# Shaping a minibinder against Mediator subunit 31

The surface covered by the binder is largely helical, a stretch of leucine and aromatic side chains bordered by charged and polar groups. It belongs to eumetazoan Mediator of RNA polymerase II transcription subunit 31. All structures here are computed, and every effect on binding is a prediction drawn from them rather than a measurement.

Target sequence: MDTSDDAGNRLRFQLELEFVQCLANPNYLNFLAQRGYFKDKAFVNYLKYLLYWKEPDYAKYLKYPQCLHMLELLQYEHFRKELVNAQCAKFIDEQQILHWQHYSRKRMRLQQALAEQQQQQPQQNSSNASSAGK

Starting minibinder, 64 residues: SPLYEFLVEIILLMARGASAEEILEFMREYREKYPGLDPEAREIMESFYRRVQEYYSDYERRFQ

Computed backbone of the complex, before any changes:
């Protein structure tokens, strides 16, 4: 496929964006580990390729920046092996909850500032912490 | 979780250099394989499929 193929690049961009953001979900990481995806060399090499999402021009589109941290950890075989253990997913989930509480509080302050301009945007009901990445 | 598998299988196809047609064929077959998904999960999968299908159809029309 020619590198000047903008349509193909846009599709790849969309699919990769969705996938990279899923890496913030520890249950998804556990699923990938338990199903053996990290044993596939092509998949692991593709995870290395996806590190380009750390560049500012790409990172700005990520709703869940912690997915980049997870992507970096996924470069280490020891981390990939530990993800098979559900206890690892629970530990990451607890860290994500603490992170989402901080992020949700920051979003809430921003929305309150906008609402003071007579805009009524109801917050998403305490921004459900487990799905609050929006 | 069929949605988890749906996405990673597409990523694997891309990692191995699959064509747009191969990716769309996988998506069609996958939709048929899991007809009993709950409505929310199915709507997410259909929305993703539609976006990809529209993109590839537009691509083929413009750059074929």
């Amino acid at each position: 496929m020619d590198t000047s193929d903008d349509a193909g690049n846009r599709l790849r961009f969309q699919l990769e964006l969705e996938f990279v953001q899923c890496l913030a979900n520890p249950n998804y990481l556990n699923f990938l580990a338990q199903r053996g995806y990290f044993k596939d060399k092509a998949f692991v090499n593709y995870l290395k390729y996806l590190l380009y999402w750390k560049e500012p021009d790409y990172a700005k589109y990520l709703k869940y920046p912690q997915c980049l941290h997870m992507l970096e950890l996924l470069q280490y075989e020891h981390f990939r092996k530990e993800l098979v253990n559900a206890q690892c997913a629970k530990f990451i989930d607890e860290q994500q909850i603490l992170h989402w509480q901080h992020y949700s509080r920051k979003r809430m302050r921003l929305q309150q500032a906008l609402a003071e301009q007579q805009q009524q945007q109801p917050q998403q009901n305490s921004s459900n912490a487990s799905s609050a990445g929006k | 979780s069929p949605l988890y598998e749906f996405l990673v299988e597409i990523i694997l196809l891309m990692a191995r250099g699959a064509s747009a047609e191969e990716i769309l064929e996988f998506m069609r077959e996958y939709r048929e394989k899991y007809p009993g998904l709950d409505p929310e999960a199915r709507e997410i999968m259909e929305s993703f499929y539609r976006r990809v299908q529209e993109y590839y159809s537009d691509y083929e029309r413009r750059f074929q």

Binder helix 1 lies along target residues that include Leu15, Phe19, Tyr28, Phe31, Tyr37, Phe43 and Tyr46. Binder helix 3 meets the target nearer its N terminus, from Ala7 to Glu18. Each round mutates the template, meaning the best design so far, and is judged against it.

## Round 1: Y55R

Binder Tyr55, in helix 3, rests against target Ala7, Gly8, Arg10 and Leu11. Replacing it with arginine is expected to enhance affinity, and Y55R enters the template.

Arg55 only grazes target Gln14. Elsewhere, binder Ile23 reaches target Leu11, and binder Glu9 stops packing against target Tyr37. Since the arginine touches so little, the benefit may come from removing the ring and letting the binder settle differently.

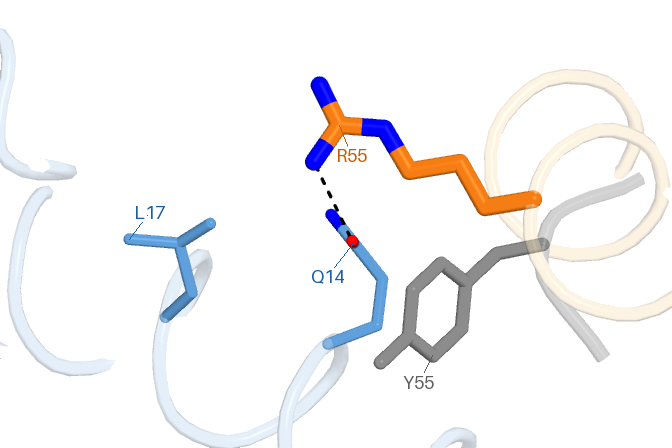
Y55R with the old binder overlaid on the new pose, showing the old side chain in gray, the new in orange, and target Gln14 and Leu17 in blue. Here and below, any dashes link polar atoms that lie close in one sampled model; the text goes by what most predictions agree on, which may be fewer bonds.

## Round 2: A15R and Y59H

Arginine replaces binder Ala15, which touches target Tyr46 from helix 1, and histidine replaces binder Tyr59, a loop residue lying against target Asp6, Ala7 and Arg10. The pair gives a large predicted loss and is discarded.

Arg15 still meets Tyr46, but His59 finds no lasting partner. Among other changes, binder Ile11 leaves target Phe43, and binder Arg16 loses its salt bridge to target Asp40. Crowding by the arginine is plausible, although the two effects cannot be separated.

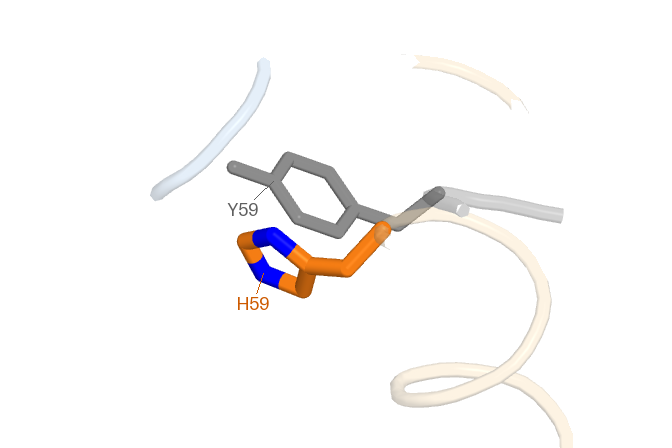
Y59H with the old binder overlaid on the new pose, and no target residue near enough to draw.

## Round 3: E5W and M14H

In binder helix 1, Glu5 brushes target Phe31, Arg35 and Tyr37, while Met14 sits among target Arg12, Leu15, Glu16 and Tyr46. Changing them to tryptophan and histidine, respectively, is expected to reduce affinity sharply, so the template stands.

The binder can no longer be placed reliably, leaving no contacts to interpret. A rigid, polar histidine may fit poorly where flexible methionine lies, but the tryptophan could also be responsible.

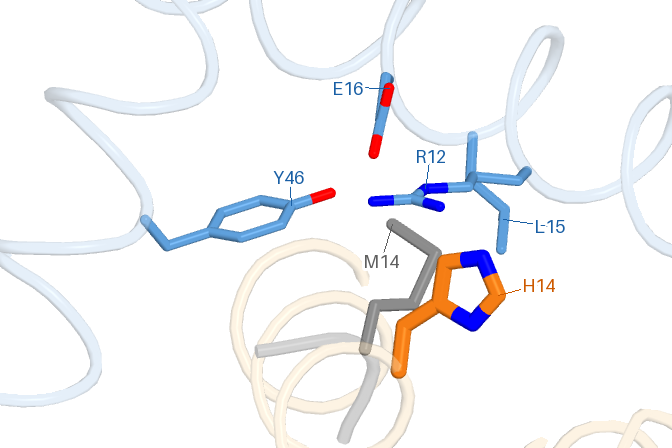
M14H with target Arg12, Leu15, Glu16 and Tyr46.

## Round 4: A15I

Binder Ala15, whose methyl group meets target Tyr46, becomes isoleucine. The result is a predicted loss, and alanine stays.

Ile15 reaches target Phe43 as well as Tyr46. However, binder Leu12 loses Phe43, binder Arg16 loses its bridge to target Asp40, and binder Ile23 leaves target Leu11. That bridge also breaks in the variant carrying A15R, suggesting that bulk here displaces neighboring contacts.

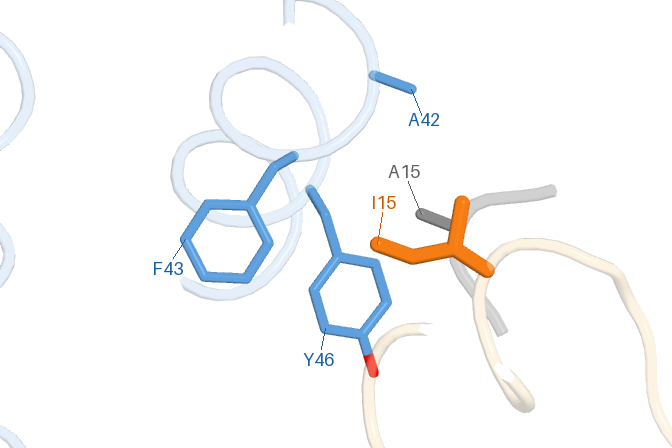
A15I with target Ala42, Phe43 and Tyr46.

## Round 5: E9Q

Glu9 of binder helix 1 forms a hydrogen bond with target Tyr37. Glutamine, similar in shape but uncharged, brings a predicted gain and is carried forward.

Gln9 preserves the bond, and binder Glu5 now also bonds to Tyr37 and leans against target Phe31. Removing a negative charge one helical turn away may free Glu5 to take up this position.

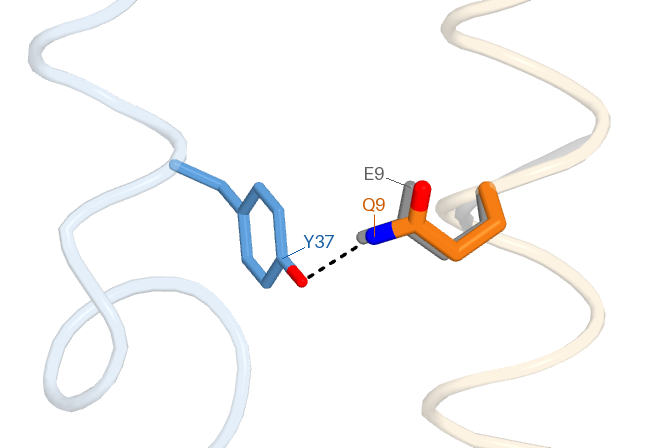
E9Q with target Tyr37.

## Round 6: Y4P and I11A

Binder Tyr4, early in helix 1, hydrogen-bonds to target Asn25 and lies against target Tyr28 and Phe31. Binder Ile11 contacts target Phe19, Phe43 and Tyr46. Substituting proline and alanine, respectively, produces a large predicted loss, and neither is kept.

Pro4 retains Tyr28 and Phe31 but loses Asn25, Ala11 falls short of Phe43, and binder Glu5 leaves Phe31. Weakening both aromatic patches at once probably explains the size of the effect.

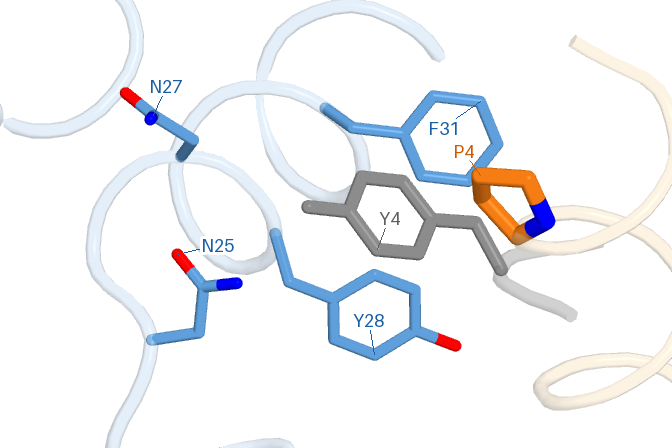
Y4P with target Asn25, Asn27, Tyr28 and Phe31.

## Round 7: Y4P

Here the only mutation is proline for binder Tyr4, the partner of target Asn25, Tyr28 and Phe31. It is expected to reduce affinity, though less than the preceding pair, and the template is unchanged.

Proline again touches both rings but has no hydroxyl to offer Asn25. The backbone hydrogen bond between binder Val8 and target Tyr28 also disappears, which suggests a shift at the start of helix 1.

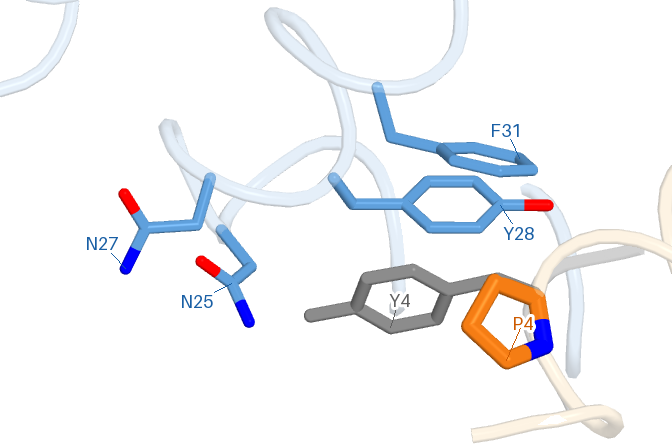
Y4P beside target Asn25, Asn27, Tyr28 and Phe31.

## Round 8: Y4P and Y59L

The same replacement of binder Tyr4 is combined with leucine at binder Tyr59, which in this template only skims target Ala7 and Gly8. A predicted loss follows, and both are dropped.

Leu59 makes faint contact with target Ser4 and Ala7, while the bond to target Asn25 and that between binder Val8 and target Tyr28 are again missing. The resemblance to round 7 suggests that leucine does little to offset the proline.

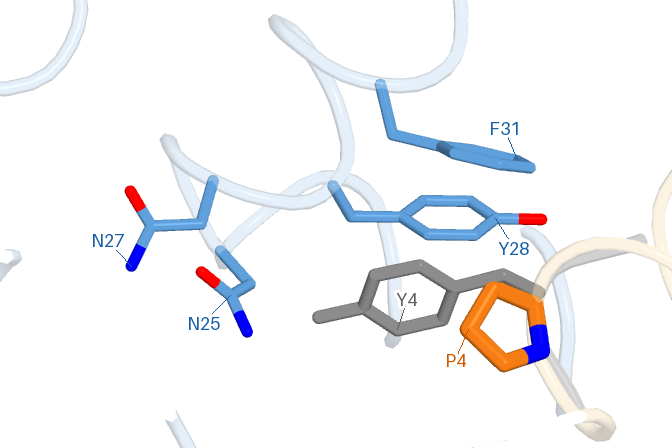
Y4P and the surrounding target Asn25, Asn27, Tyr28 and Phe31.

## Round 9: M14L

Binder Met14, lying against target Arg12, Leu15 and Tyr46, changes to leucine. This mutation is expected to reduce affinity and is not adopted.

Leu14 touches the same residues, so the contacts do not explain the result. The slender, unbranched methionine may simply follow this surface more closely.

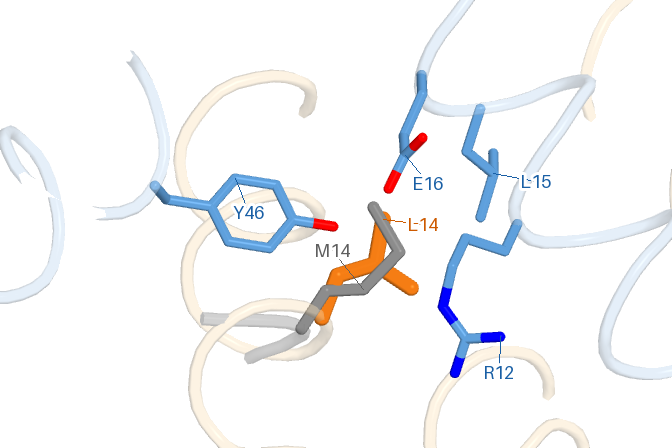
M14L with target Arg12, Leu15, Glu16 and Tyr46.

## Round 10: I11A

Alanine replaces binder Ile11, which faces target Phe19, Phe43 and Tyr46. With a predicted loss as the outcome, the template keeps isoleucine.

Ala11 holds Phe19 and Tyr46 but cannot reach Phe43, probably leaving hydrophobic space unfilled. Together with round 7, this indicates that both mutations contribute to the result of round 6.

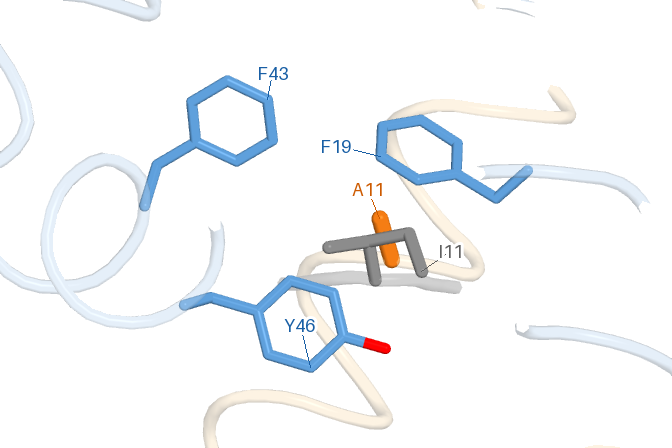
I11A with target Phe19, Phe43 and Tyr46.

## Round 11: R55P

Binder Arg55, by now hydrogen-bonded to target Gln14, becomes proline. Predicted affinity is essentially unchanged, and arginine remains in the template.

Pro55 has no consistent partner. Binder Ala20 gains target Gly8 and binder Val52 gains target Gln14, while binder Tyr56 loses target Leu11. These shifts may cancel out, and the tolerance fits the idea that round 1 owes more to losing tyrosine than to adding arginine.

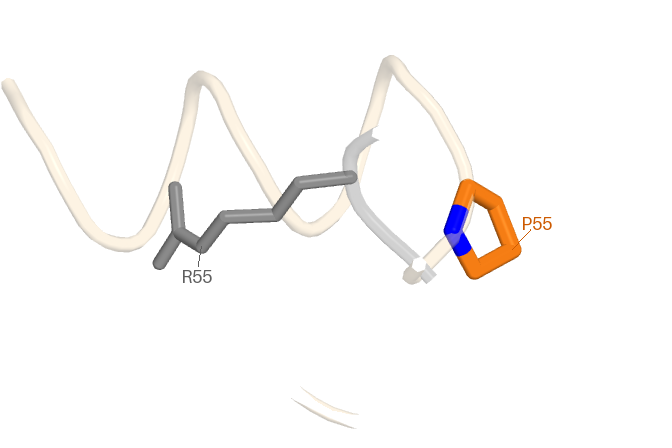
R55P with the old binder overlaid on the new pose, and no target residue within drawing range.

## Round 12: R50E and Y59Q

Binder Arg50, in helix 3, has no persistent contact with the target, and binder Tyr59 lightly touches target Ala7 and Gly8. Glutamate at the former and glutamine at the latter are together expected to enhance affinity. Both join the template.

Glu50 likewise stays off the target. Gln59 settles against target Arg10, which also gains backbone hydrogen bonds with binder Arg55 and Tyr56. A slimmer polar residue may let the end of helix 3 approach Arg10, though this round cannot exclude a role for the charge reversal.

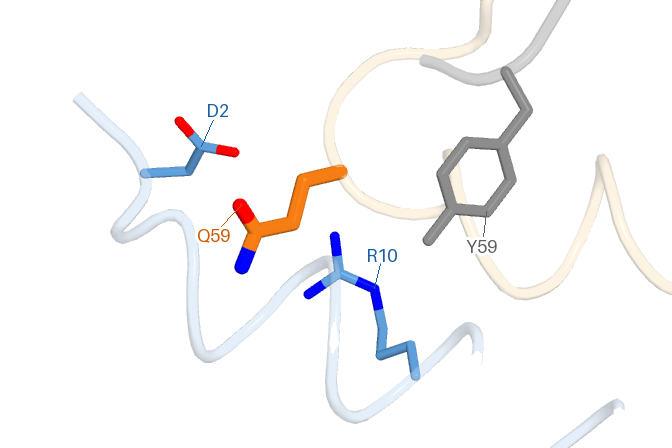
Y59Q with target Asp2 and Arg10, the old binder overlaid on the new pose.

## Round 13: I11A

In the updated template, binder Ile11 still contacts target Phe19, Phe43 and Tyr46. Shortening it to alanine again gives a predicted loss and is rejected.

Only Phe19 stays in contact with Ala11. Binder Met14 picks up target Glu16, but this apparently cannot replace the packing against the aromatic cluster.

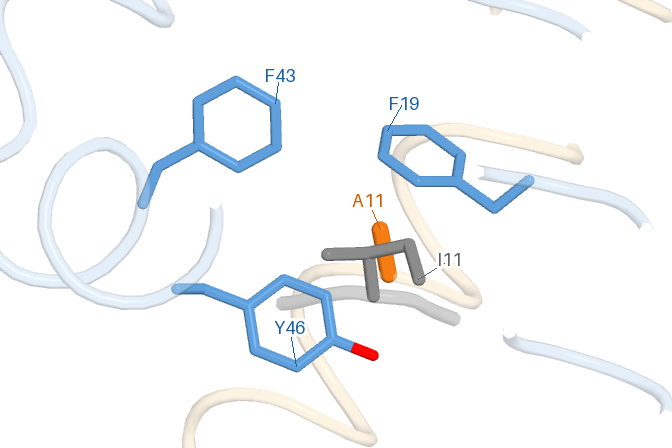
I11A beside target Phe19, Phe43 and Tyr46.

## Round 14: Y4P

Proline replaces binder Tyr4, which now touches target Asn27 in addition to Asn25, Tyr28 and Phe31. This time the predicted loss is large, and tyrosine is retained.

Pro4 loses both asparagines. Backbone hydrogen bonds vanish between binder Val8 and target Tyr28 and between binder Arg55 and target Arg10, although one appears between binder Ala18 and target Arg12. Binder Val52 also leaves target Leu15. The disturbance seems to spread to helix 3, which may explain the greater cost.

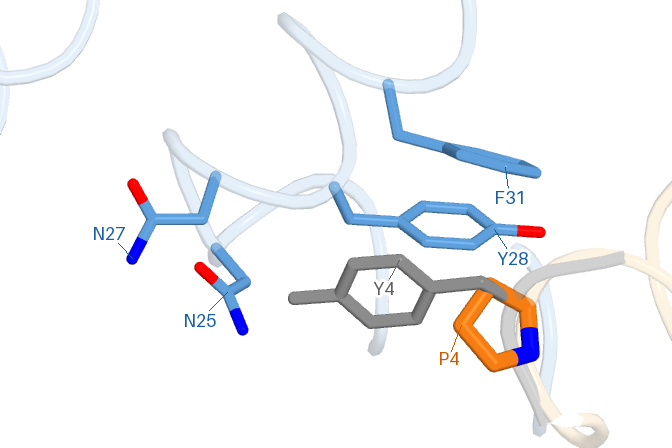
Y4P shown with target Asn25, Asn27, Tyr28 and Phe31.

## Round 15: L3Y

Leu3, in binder helix 1, has no regular partner on the target. Tyrosine in its place is expected to reduce affinity, so leucine stays.

Tyr3 just reaches target Glu18 and Cys22. Binder Leu7 and Ala18 gain contacts with target Cys22 and Arg12, respectively, but binder Val52 and Arg55 lose target Leu15 and Phe13. The ring may add marginal contact at the expense of helix 3.

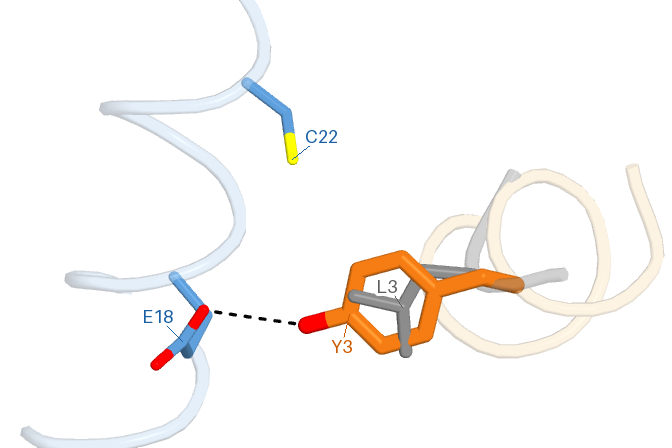
L3Y with target Glu18 and Cys22.

## Round 16: Q59Y

Binder Gln59, resting against target Arg10, reverts to tyrosine while binder Glu50 stays in place. The reversal brings a predicted loss and is not kept.

Tyr59 turns to target Asp6 and Ala7. Binder Tyr56 loses its backbone hydrogen bond with Arg10, and binder Met14 leaves target Tyr46. By isolating position 59, this variant supports a contribution from glutamine in round 12, probably through the contacts around Arg10.

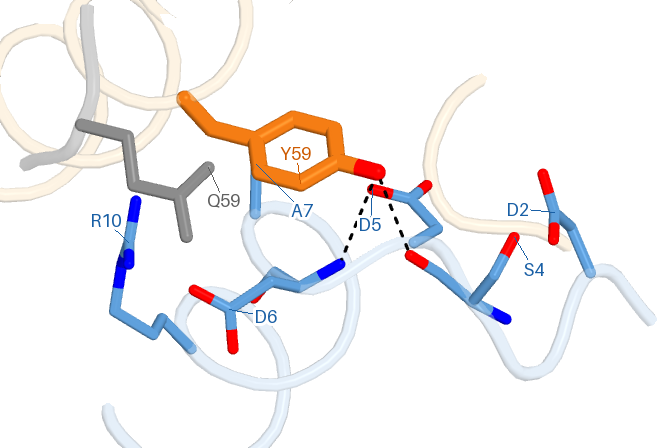
Q59Y with target Asp2, Ser4, Asp5, Asp6, Ala7 and Arg10.

## Round 17: M14W

Tryptophan takes the place of binder Met14 among target Arg12, Leu15 and Tyr46. It is expected to reduce affinity greatly, and the template keeps methionine.

No trustworthy arrangement of the complex emerges. The indole may be too large for the site, and the histidine and leucine variants are also consistent with a preference for a narrow, flexible chain.

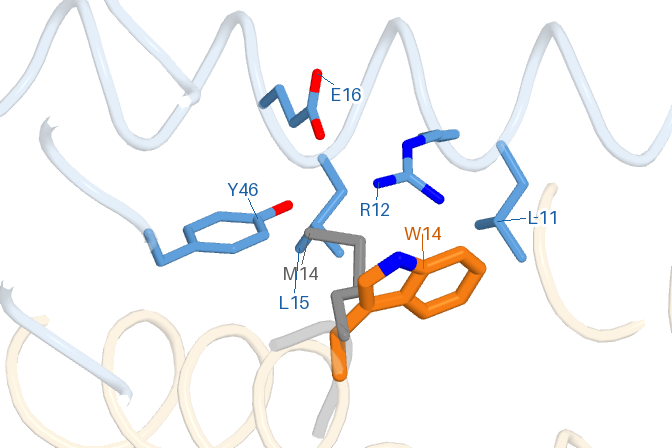
M14W with target Leu11, Arg12, Leu15, Glu16 and Tyr46.

## Round 18: A41S

Binder Ala41, a helix 3 residue that does not steadily engage the target, becomes serine. The outcome is a predicted loss, leaving the template as it is.

Ser41 finds no partner either. Binder Leu7 gains target Cys22, but binder Val52 loses target Leu15, and binder Tyr56 loses target Arg10 and Leu11. Serine favors helices less than alanine does, so the effect may be transmitted along helix 3.

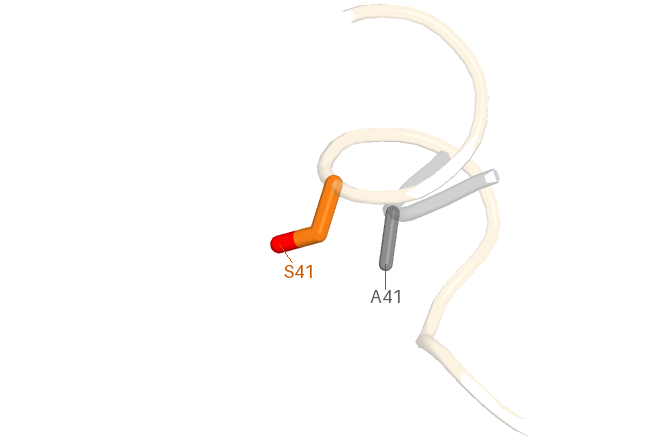
A41S, with no target residue close enough to appear.

## Round 19: Y4A and E5R

Alanine replaces binder Tyr4, which contacts target Asn25, Asn27, Tyr28 and Phe31. Arginine replaces binder Glu5, which touches target Phe31, bonds to target Tyr37 and forms a salt bridge with target Arg35. The combination gives a large predicted loss and is set aside.

Ala4 keeps Tyr28 and Phe31 but loses the asparagines, and Arg5 puts a positive charge beside Arg35. Binder Val8 and Gln9 lose their hydrogen bonds to the target, and binder Val52 leaves target Leu15. Repulsion and the missing tyrosine may both matter, but their shares are unresolved.

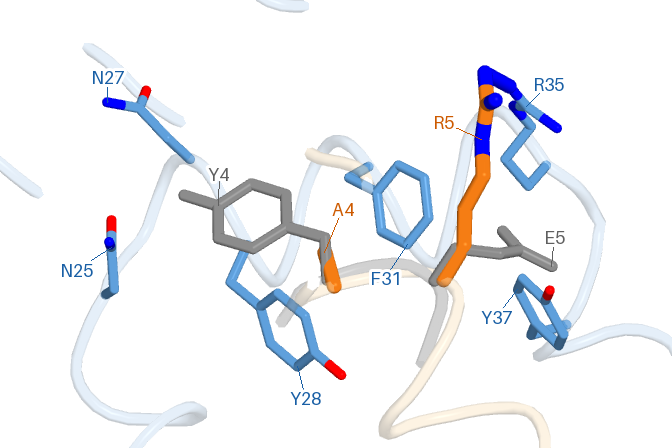
Y4A and E5R with target Asn25, Asn27, Tyr28, Phe31, Arg35 and Tyr37.

## The final design

The best design is the template from round 12, carrying E9Q, R50E, Y55R and Y59Q. It shows a large predicted gain over the start, and its interface is modeled with confidence.

Final sequence: SPLYEFLVQIILLMARGASAEEILEFMREYREKYPGLDPEAREIMESFYERVQERYSDQERRFQ

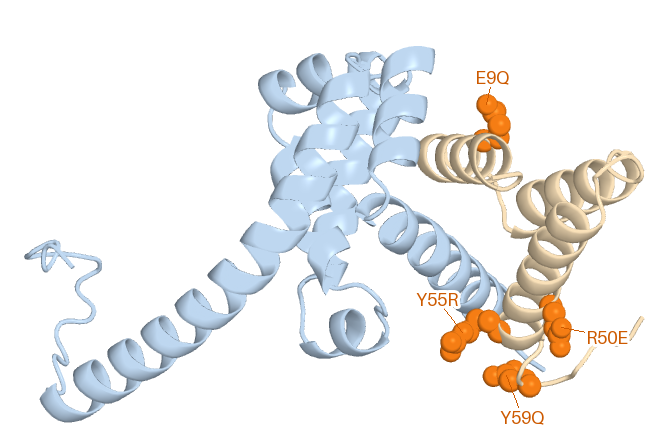
The whole final complex, with the target in pale blue, the binder in pale orange, and side chains that differ from the start as orange spheres.

## What this target wants from a binder

The predictions favor a closely fitted helix 1. Binder position 4 prefers tyrosine, whose ring meets target Tyr28 and Phe31 while it bonds to target Asn25. Position 11 calls for a hydrophobic chain large enough to span target Phe19, Phe43 and Tyr46. Position 14 does best with flexible methionine, and position 15 with small alanine, which preserves the bridge from binder Arg16 to target Asp40. At the polar edge, the favored pairing is an acidic binder Glu5 near target Arg35 and a neutral binder Gln9 at target Tyr37.

Around the end of helix 3, the models favor giving up the tyrosines at binder positions 55 and 59. Arginine and proline fare similarly at 55, while glutamine at 59 suits target Arg10. The predictions argue against shrinking binder positions 4 or 11, enlarging 3 or 15, placing a branch or ring at 14, or putting serine at 41, and more tentatively against a positive charge facing target Arg35.